User: The target is the protein ApaG from Bordetella parapertussis.

Target sequence: MSNRERPVKPYDLTVSVTPRYVPEQSDPSQQQYVFAYTVRITNTGSHPAQVISRHWIITDGEERVQEVRGLGVVGQQPLLAPGETFEYTSGCPLPTPIGTMRGTYHCVGENGIPFEVPIAEFLLAMPRTLH

Starting minibinder: HLDAEEKMVVKFALKFVKRVLEKQGTPEADRIIKLVDRQLSAPEYSMDGLEEIEQALRRAGNELLTAIMKFAQAYANNDVEKLRLYLEEVRRLQ

A model of the two together, with the target as the first chain:
């Protein structure tokens, strides 16, 4: 019997995202602002779980919305044992120096039951470049 | 007087702050939202008004939103060193 005061879900993935502006891939004179975001997915549950697909909602500074859906992350569907972390970095081009991302990972536990992991909205912003 | 890019960045930051405060649902969050709405509805952003929002967020203990408002103010003032500092703080707090 696990403890009641610290419930460990059988299937739970915790996600952190660290964005940064990528000046070497950007061209503000062409309204091209590239951001990298590094995702760390950790299995904080007690059983193995697999990331199957992703859904990103991307909003630029003019409030234009783009959605990206796809199988896997960086071409993989990682199966994570309890305590295991999968880390990857991907790019997000925007037509503005500011925007946001939010989303969902669609996952499956070893028992075959699907579950979702929401990713709270986070800011993408460029440090201003002097003339 | 802010150029078009500065206005876009400030507006976007204000809207992000508002969305987060709406989820909190507290009387203090609602009071700050009124300050934010005043800026969003004005023809020009007031630096005093942006500072008032930032100080109210700081007094409420909202570190992330405070950093976002400091970033927006630095952007509007063309303060590259502060902009870099506060954007790093936002990264850390997210």
């Amino acid at each position: 019997m696990s403890n009641r005061e610290r419930p460990v879900k059988p299937y739970d993935l915790t996600v952190s995202v660290t964005p940064r502006y990528v000046p070497e891939q950007s061209d503000p004179s062409q309204q091209q602002y590239v951001f990298a975001y590094t995702v760390r997915i950790t299995n904080t549950g007690s059983h193995p779980a697999q990331v199957i697909s992703r859904h990103w909602i991307i909003t630029d500074g003019e409030e234009r919305v783009q959605e990206v859906r796809g199988l896997g992350v960086v071409g993989q569907q990682p199966l994570l044992a309890p305590g295991e972390t999968f880390e990857y970095t991907s790019g997000c081009p925007l037509p503005t120096p500011i925007g946001t991302m939010r989303g969902t990972y669609h996952c499956v536990g070893e028992n075959g039951i699907p579950f979702e992991v929401p990713i709270a909205e986070f800011l993408l912003a460029m440090p201003r470049t002097l003339h | 007087h802010l150029d078009a890019e500065e206005k876009m960045v400030v507006k976007f930051a204000l809207k992000f702050v508002k969305r987060v405060l709406e989820k909190q649902g507290t009387p203090e969050a609602d009071r700050i939202i009124k300050l934010v709405d005043r800026q969003l509805s004005a023809p020009e952003y007031s630096m005093d008004g942006l500072e008032e929002i930032e100080q109210a967020l700081r007094r409420a203990g909202n570190e992330l939103l405070t950093a976002i408002m400091k970033f927006a103010q630095a952007y509007a003032n063309n303060d590259v060193e502060k902009l870099r500092l506060y954007l790093e703080e936002v990264r850390r707090l997210q």

Model: Every structure here, and every gain, loss or unchanged result, is computed rather than measured.

User: What do the binder changes V90E and Q94Y do?

Model: V90, in helix 5, grazes target L123, while terminal Q94 rests on F122 and L123 and hydrogen-bonds to the L123 backbone. The mutant is a far poorer predicted binder. Y94 keeps that bond and lies against target P19 and F122, and E90 presses on L123. A charge beside leucine may be costly, but neither change is isolated.

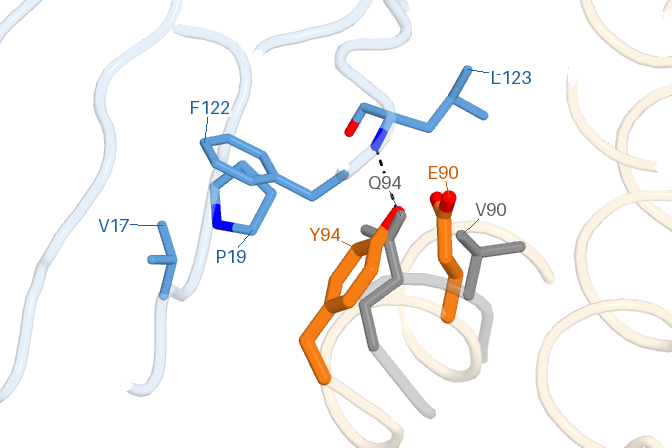
Q94Y and V90E near target P19, F122 and L123, with old side chains gray, new ones orange and target residues blue. Throughout, dashed lines are the polar contacts of just the one model drawn; the text goes by what most predictions agree on, which may be fewer bonds.

User: What about M8Q?

Model: M8, in helix 1, lies against target G61, E62, T96 and P97. Computed binding goes down. Q8 hydrogen-bonds to E62 but leaves P97, suggesting that a polar bond does not replace methionine's fit between these loops.

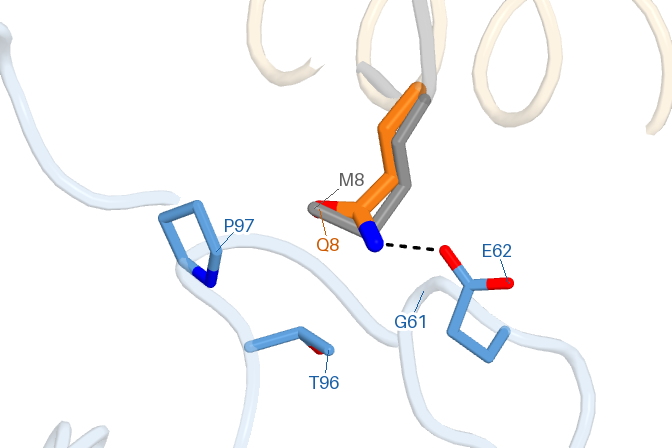
M8Q beside target G61, E62, T96 and P97.

User: And R91N?

Model: R91, in helix 5, hydrogen-bonds to the backbone of target P19. The change is a predicted gain and enters the parent sequence. N91 keeps the bond and also nestles against P19, so the shorter side chain probably fits more snugly.

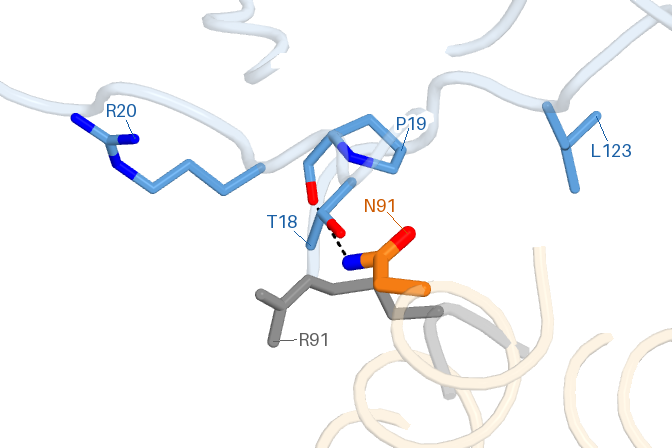
R91N with target T18, P19, R20 and L123.

User: How do E5F and F12Q fare?

Model: In helix 1, E5 touches target P97, and F12 covers T59 to G61, I98 to T100, and L123. Computed binding is essentially unchanged, so the parent sequence stays. F5 touches target P97 and L130, while Q12 covers less surface but hydrogen-bonds to E63 and the G61 backbone. Gains and losses may cancel.

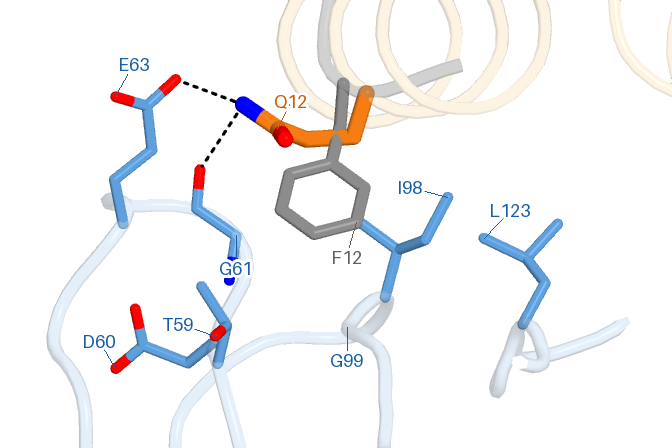
F12Q among target G61, E63, I98 and L123.

User: What happens with M8H and R19Q?

Model: M8 contacts target G61, E62 and T96, and R19, also in helix 1, forms a salt bridge with target E121. The predicted loss is large. H8 trades its packing for a hydrogen bond to E62, and Q19 hardly reaches E121. Both lost interactions plausibly contribute.

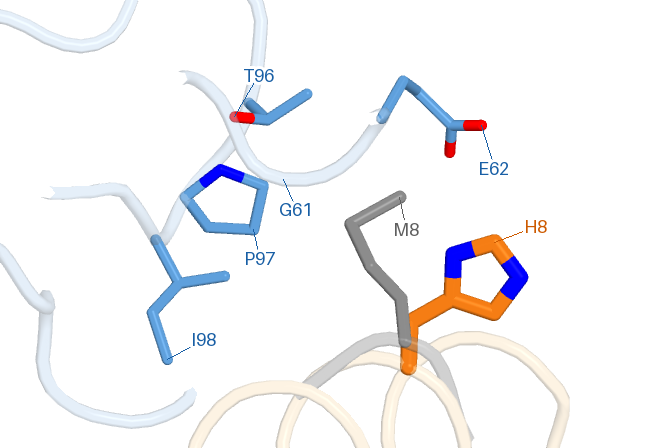
M8H near target G61, E62 and T96.

User: What about L87M with Q94I?

Model: L87, in helix 5, sits on target A125 and P127, and Q94 holds target F122 and L123. Computed binding falls sharply. M87 retains only A125, and I94 only F122. Isoleucine's side chain cannot hydrogen-bond to the L123 backbone, which may explain part of the drop.

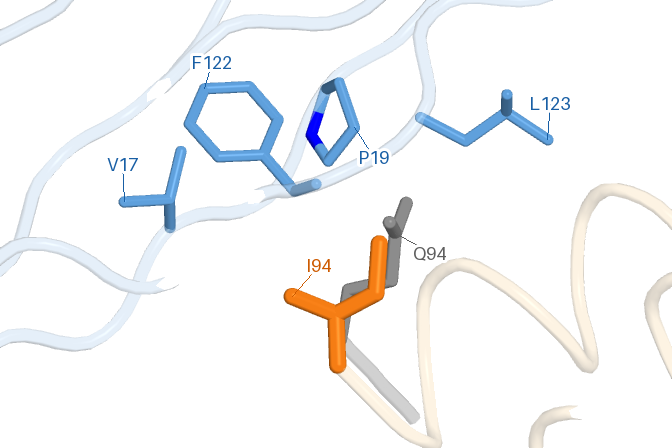
Q94I beside target P19, F122 and L123.

User: And E6W?

Model: E6, in helix 1, lies along target R128 and forms a salt bridge with it. The change is computed to be unfavorable. W6 finds no lasting partner, and binder D3 and Y75 also lose R128, suggesting that an acid here helps hold the arginine in place.

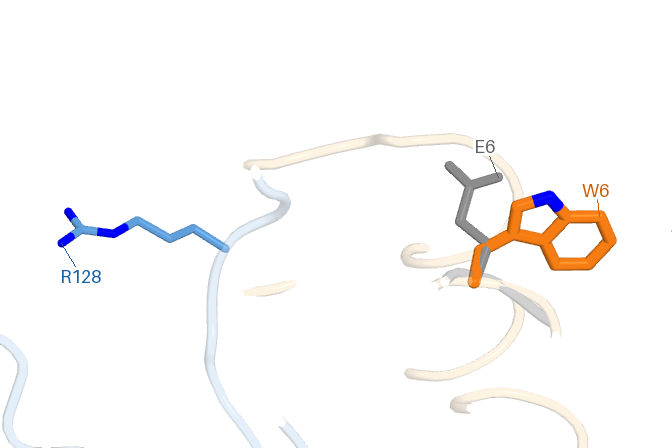
E6W with target R128.

User: What does M8Q do together with V80I?

Model: M8 touches target G61, E62 and T96, while V80, in helix 5, skims target R128 and L130. This mutant is a poorer predicted binder. I80 settles against both, while Q8 bonds to E62 but loses T96. The added packing apparently cannot offset M8Q, which is also unfavorable alone.

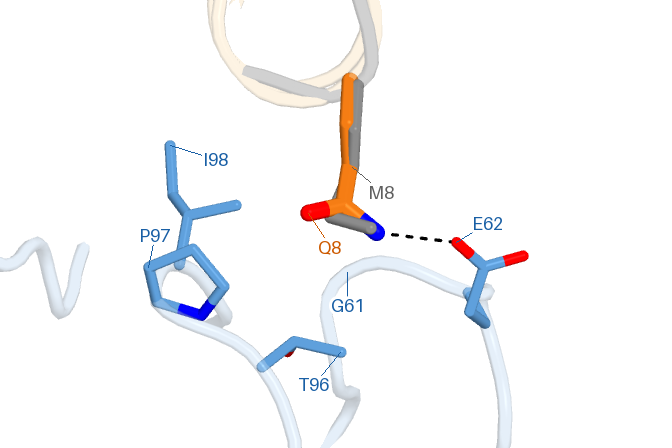
M8Q among target G61, E62, T96 and I98.

User: How about F12V and L83Q?

Model: F12 spans the patch around target G61, I98 and L123, and L83, in helix 5, leans on target P127 and R128. Computed binding goes up, and both changes join the parent sequence. V12 touches just G61 and I98, while Q83 keeps P127 and hydrogen-bonds to the R128 backbone. That bond may outweigh the lost packing, though neither change can be credited alone.

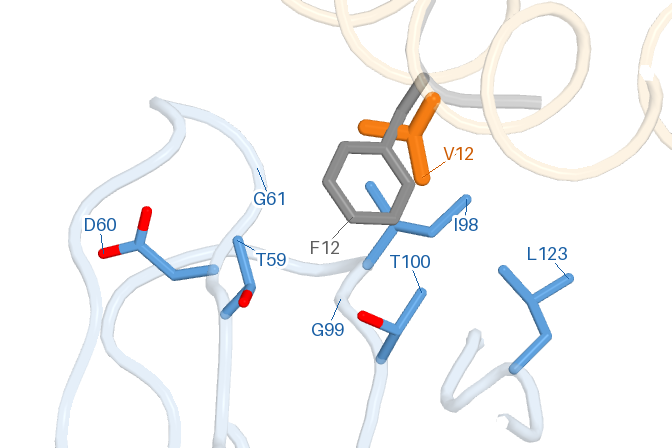
F12V near target G61, I98, T100 and L123.

User: What do K11R and I68V do?

Model: K11, in helix 1, brushes target E63, and I68, in helix 4, rests on target L123. The pair is computed to be roughly neutral and is not kept. R11 hydrogen-bonds to the target G61 backbone, and V68 still reaches L123. Both preserve side-chain character, which may be why little shifts.

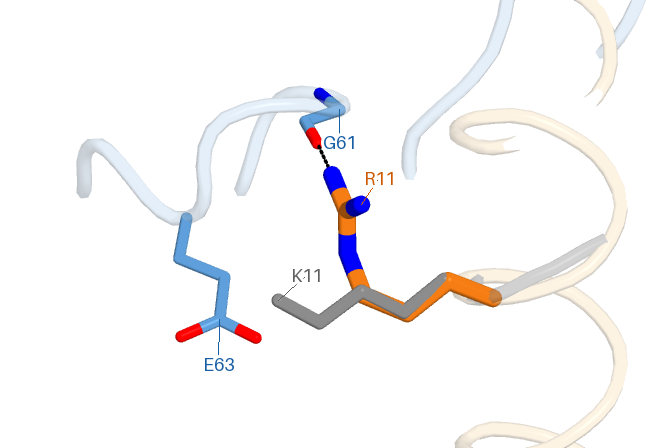
K11R beside target G61 and E63.

User: And K15N with F16K?

Model: In helix 1, K15 pairs with target E63, and F16 lies across target T100, E121, F122 and L123. The result is a predicted loss. N15 scarcely meets E63, although binder K11 takes over that salt bridge. K16 bonds to both the charge and backbone of E121, probably a poor exchange for the ring's broad contact.

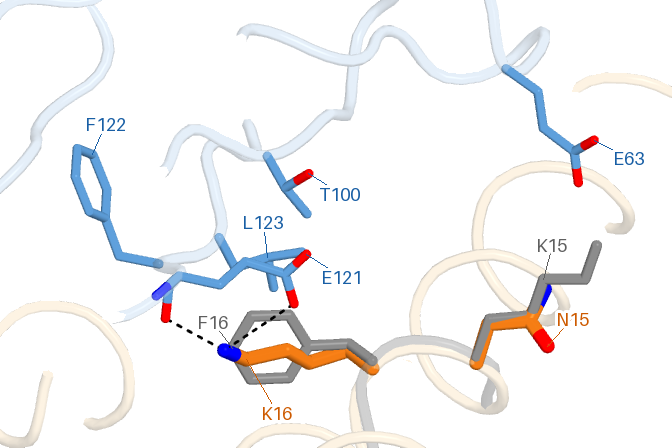
F16K and K15N with target E63, T100, E121 and L123.

User: What about V12W and F16E?

Model: V12 touches target G61 and I98, and F16 covers target T100 and E121 to L123. The pair is computed to be strongly unfavorable. W12 contacts I98 and L123, while E16 puts a negative charge near E121, which loses its salt bridge to binder R19. Repulsion is a likely cause, though tryptophan's bulk may contribute.

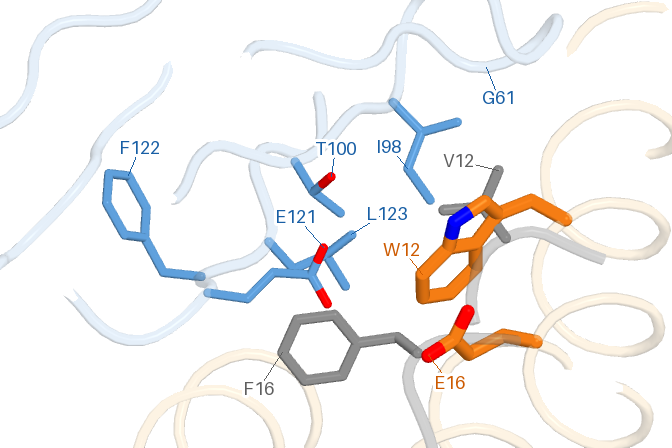
V12W and F16E near target I98, E121 and L123.

User: How do E5Q and V12P fare?

Model: E5 now touches target P97 and forms a salt bridge with R128, while V12 sits on target G61 and I98. Computed binding drops steeply. Q5 only hydrogen-bonds to R128. P12 keeps valine's contacts, but binder M8 loses target G61, T96 and I98, perhaps because proline distorts helix 1.

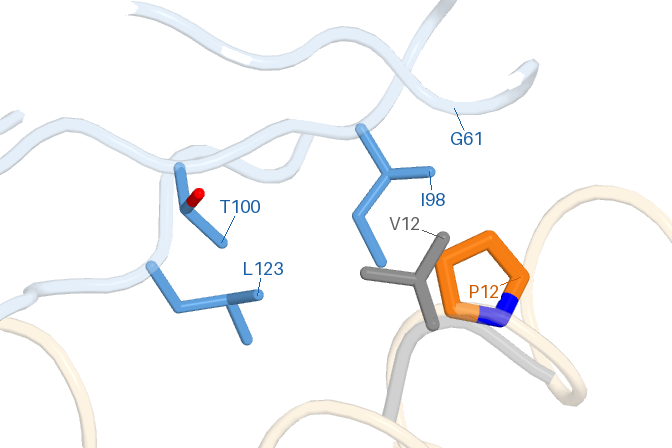
V12P beside target G61 and I98.

User: What happens with M8A and R19H?

Model: M8 reaches target G61, E62, T96 and I98, and R19 pairs with target E121. The mutant is a poorer predicted binder. A8 only grazes G61, and H19 makes little contact with E121. Alanine is probably too short, and mostly uncharged histidine a weak substitute for arginine.

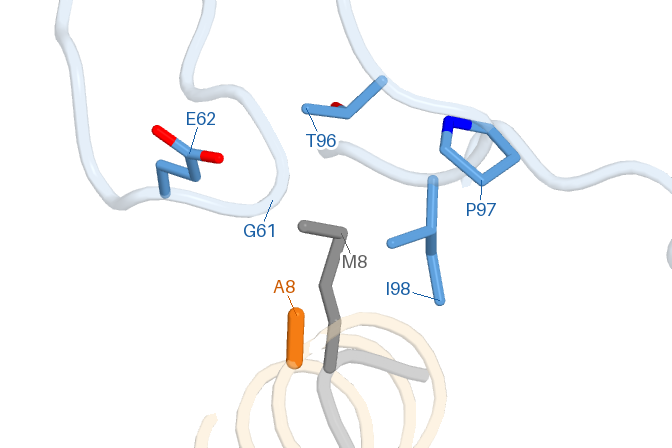
M8A among target G61, E62, T96 and I98.

User: And V20Q with Q83N?

Model: V20, in helix 1, has no stable target contact, while Q83 touches target P127 and bonds to the R128 backbone. There is a slight predicted gain, and both changes are kept. Q20 hydrogen-bonds to target E121, and N83 keeps the backbone bond while resting against R128. Either could help, perhaps tempered by binder D3 and E5 losing their salt bridges to R128.

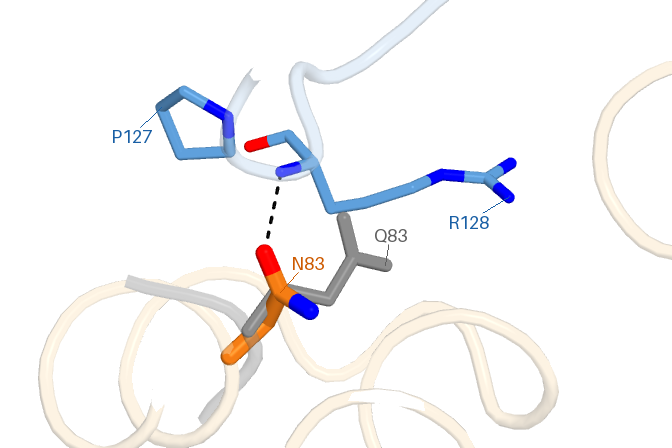
Q83N with target P127 and R128.

User: Which design is best overall?

Model: The mutant carrying F12V, V20Q, L83N and R91N, a far better predicted binder than the start, with a confidently modelled interface.

Its sequence: HLDAEEKMVVKVALKFVKRQLEKQGTPEADRIIKLVDRQLSAPEYSMDGLEEIEQALRRAGNELLTAIMKFAQAYANNDVEKNRLYLEEVNRLQ

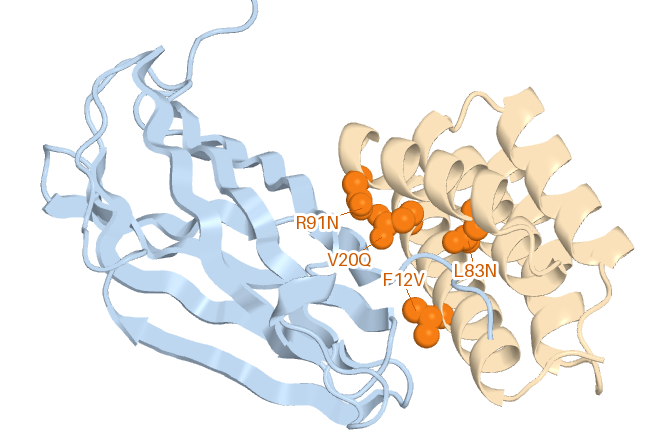
The whole final complex, with the target pale blue, the binder pale orange and side chains that differ from the start as orange spheres.

User: What does this target want from a binder?

Model: In helix 1, the predictions favor nonpolar packing: M8 between the target's G61 and T96 loops, V9 and V12 on I98, and aromatic F16 across T100 and E121 to L123. Position 12 does not need a ring. Around these, they favor complementary partners: acidic E6 for target R128, basic K15 for target E63, and R19 and Q20 for target E121.

Along helix 5 and the tail, they favor amides that hydrogen-bond to the target's backbone, with N83 at R128, N91 at P19 and Q94 at L123, plus nonpolar L87 on target A125 and P127.

Single changes argue against glutamine at binder position 8 and tryptophan at 6. Less certainly, paired changes argue against charge at 16 or 90, proline at 12, and giving up R19 or Q94.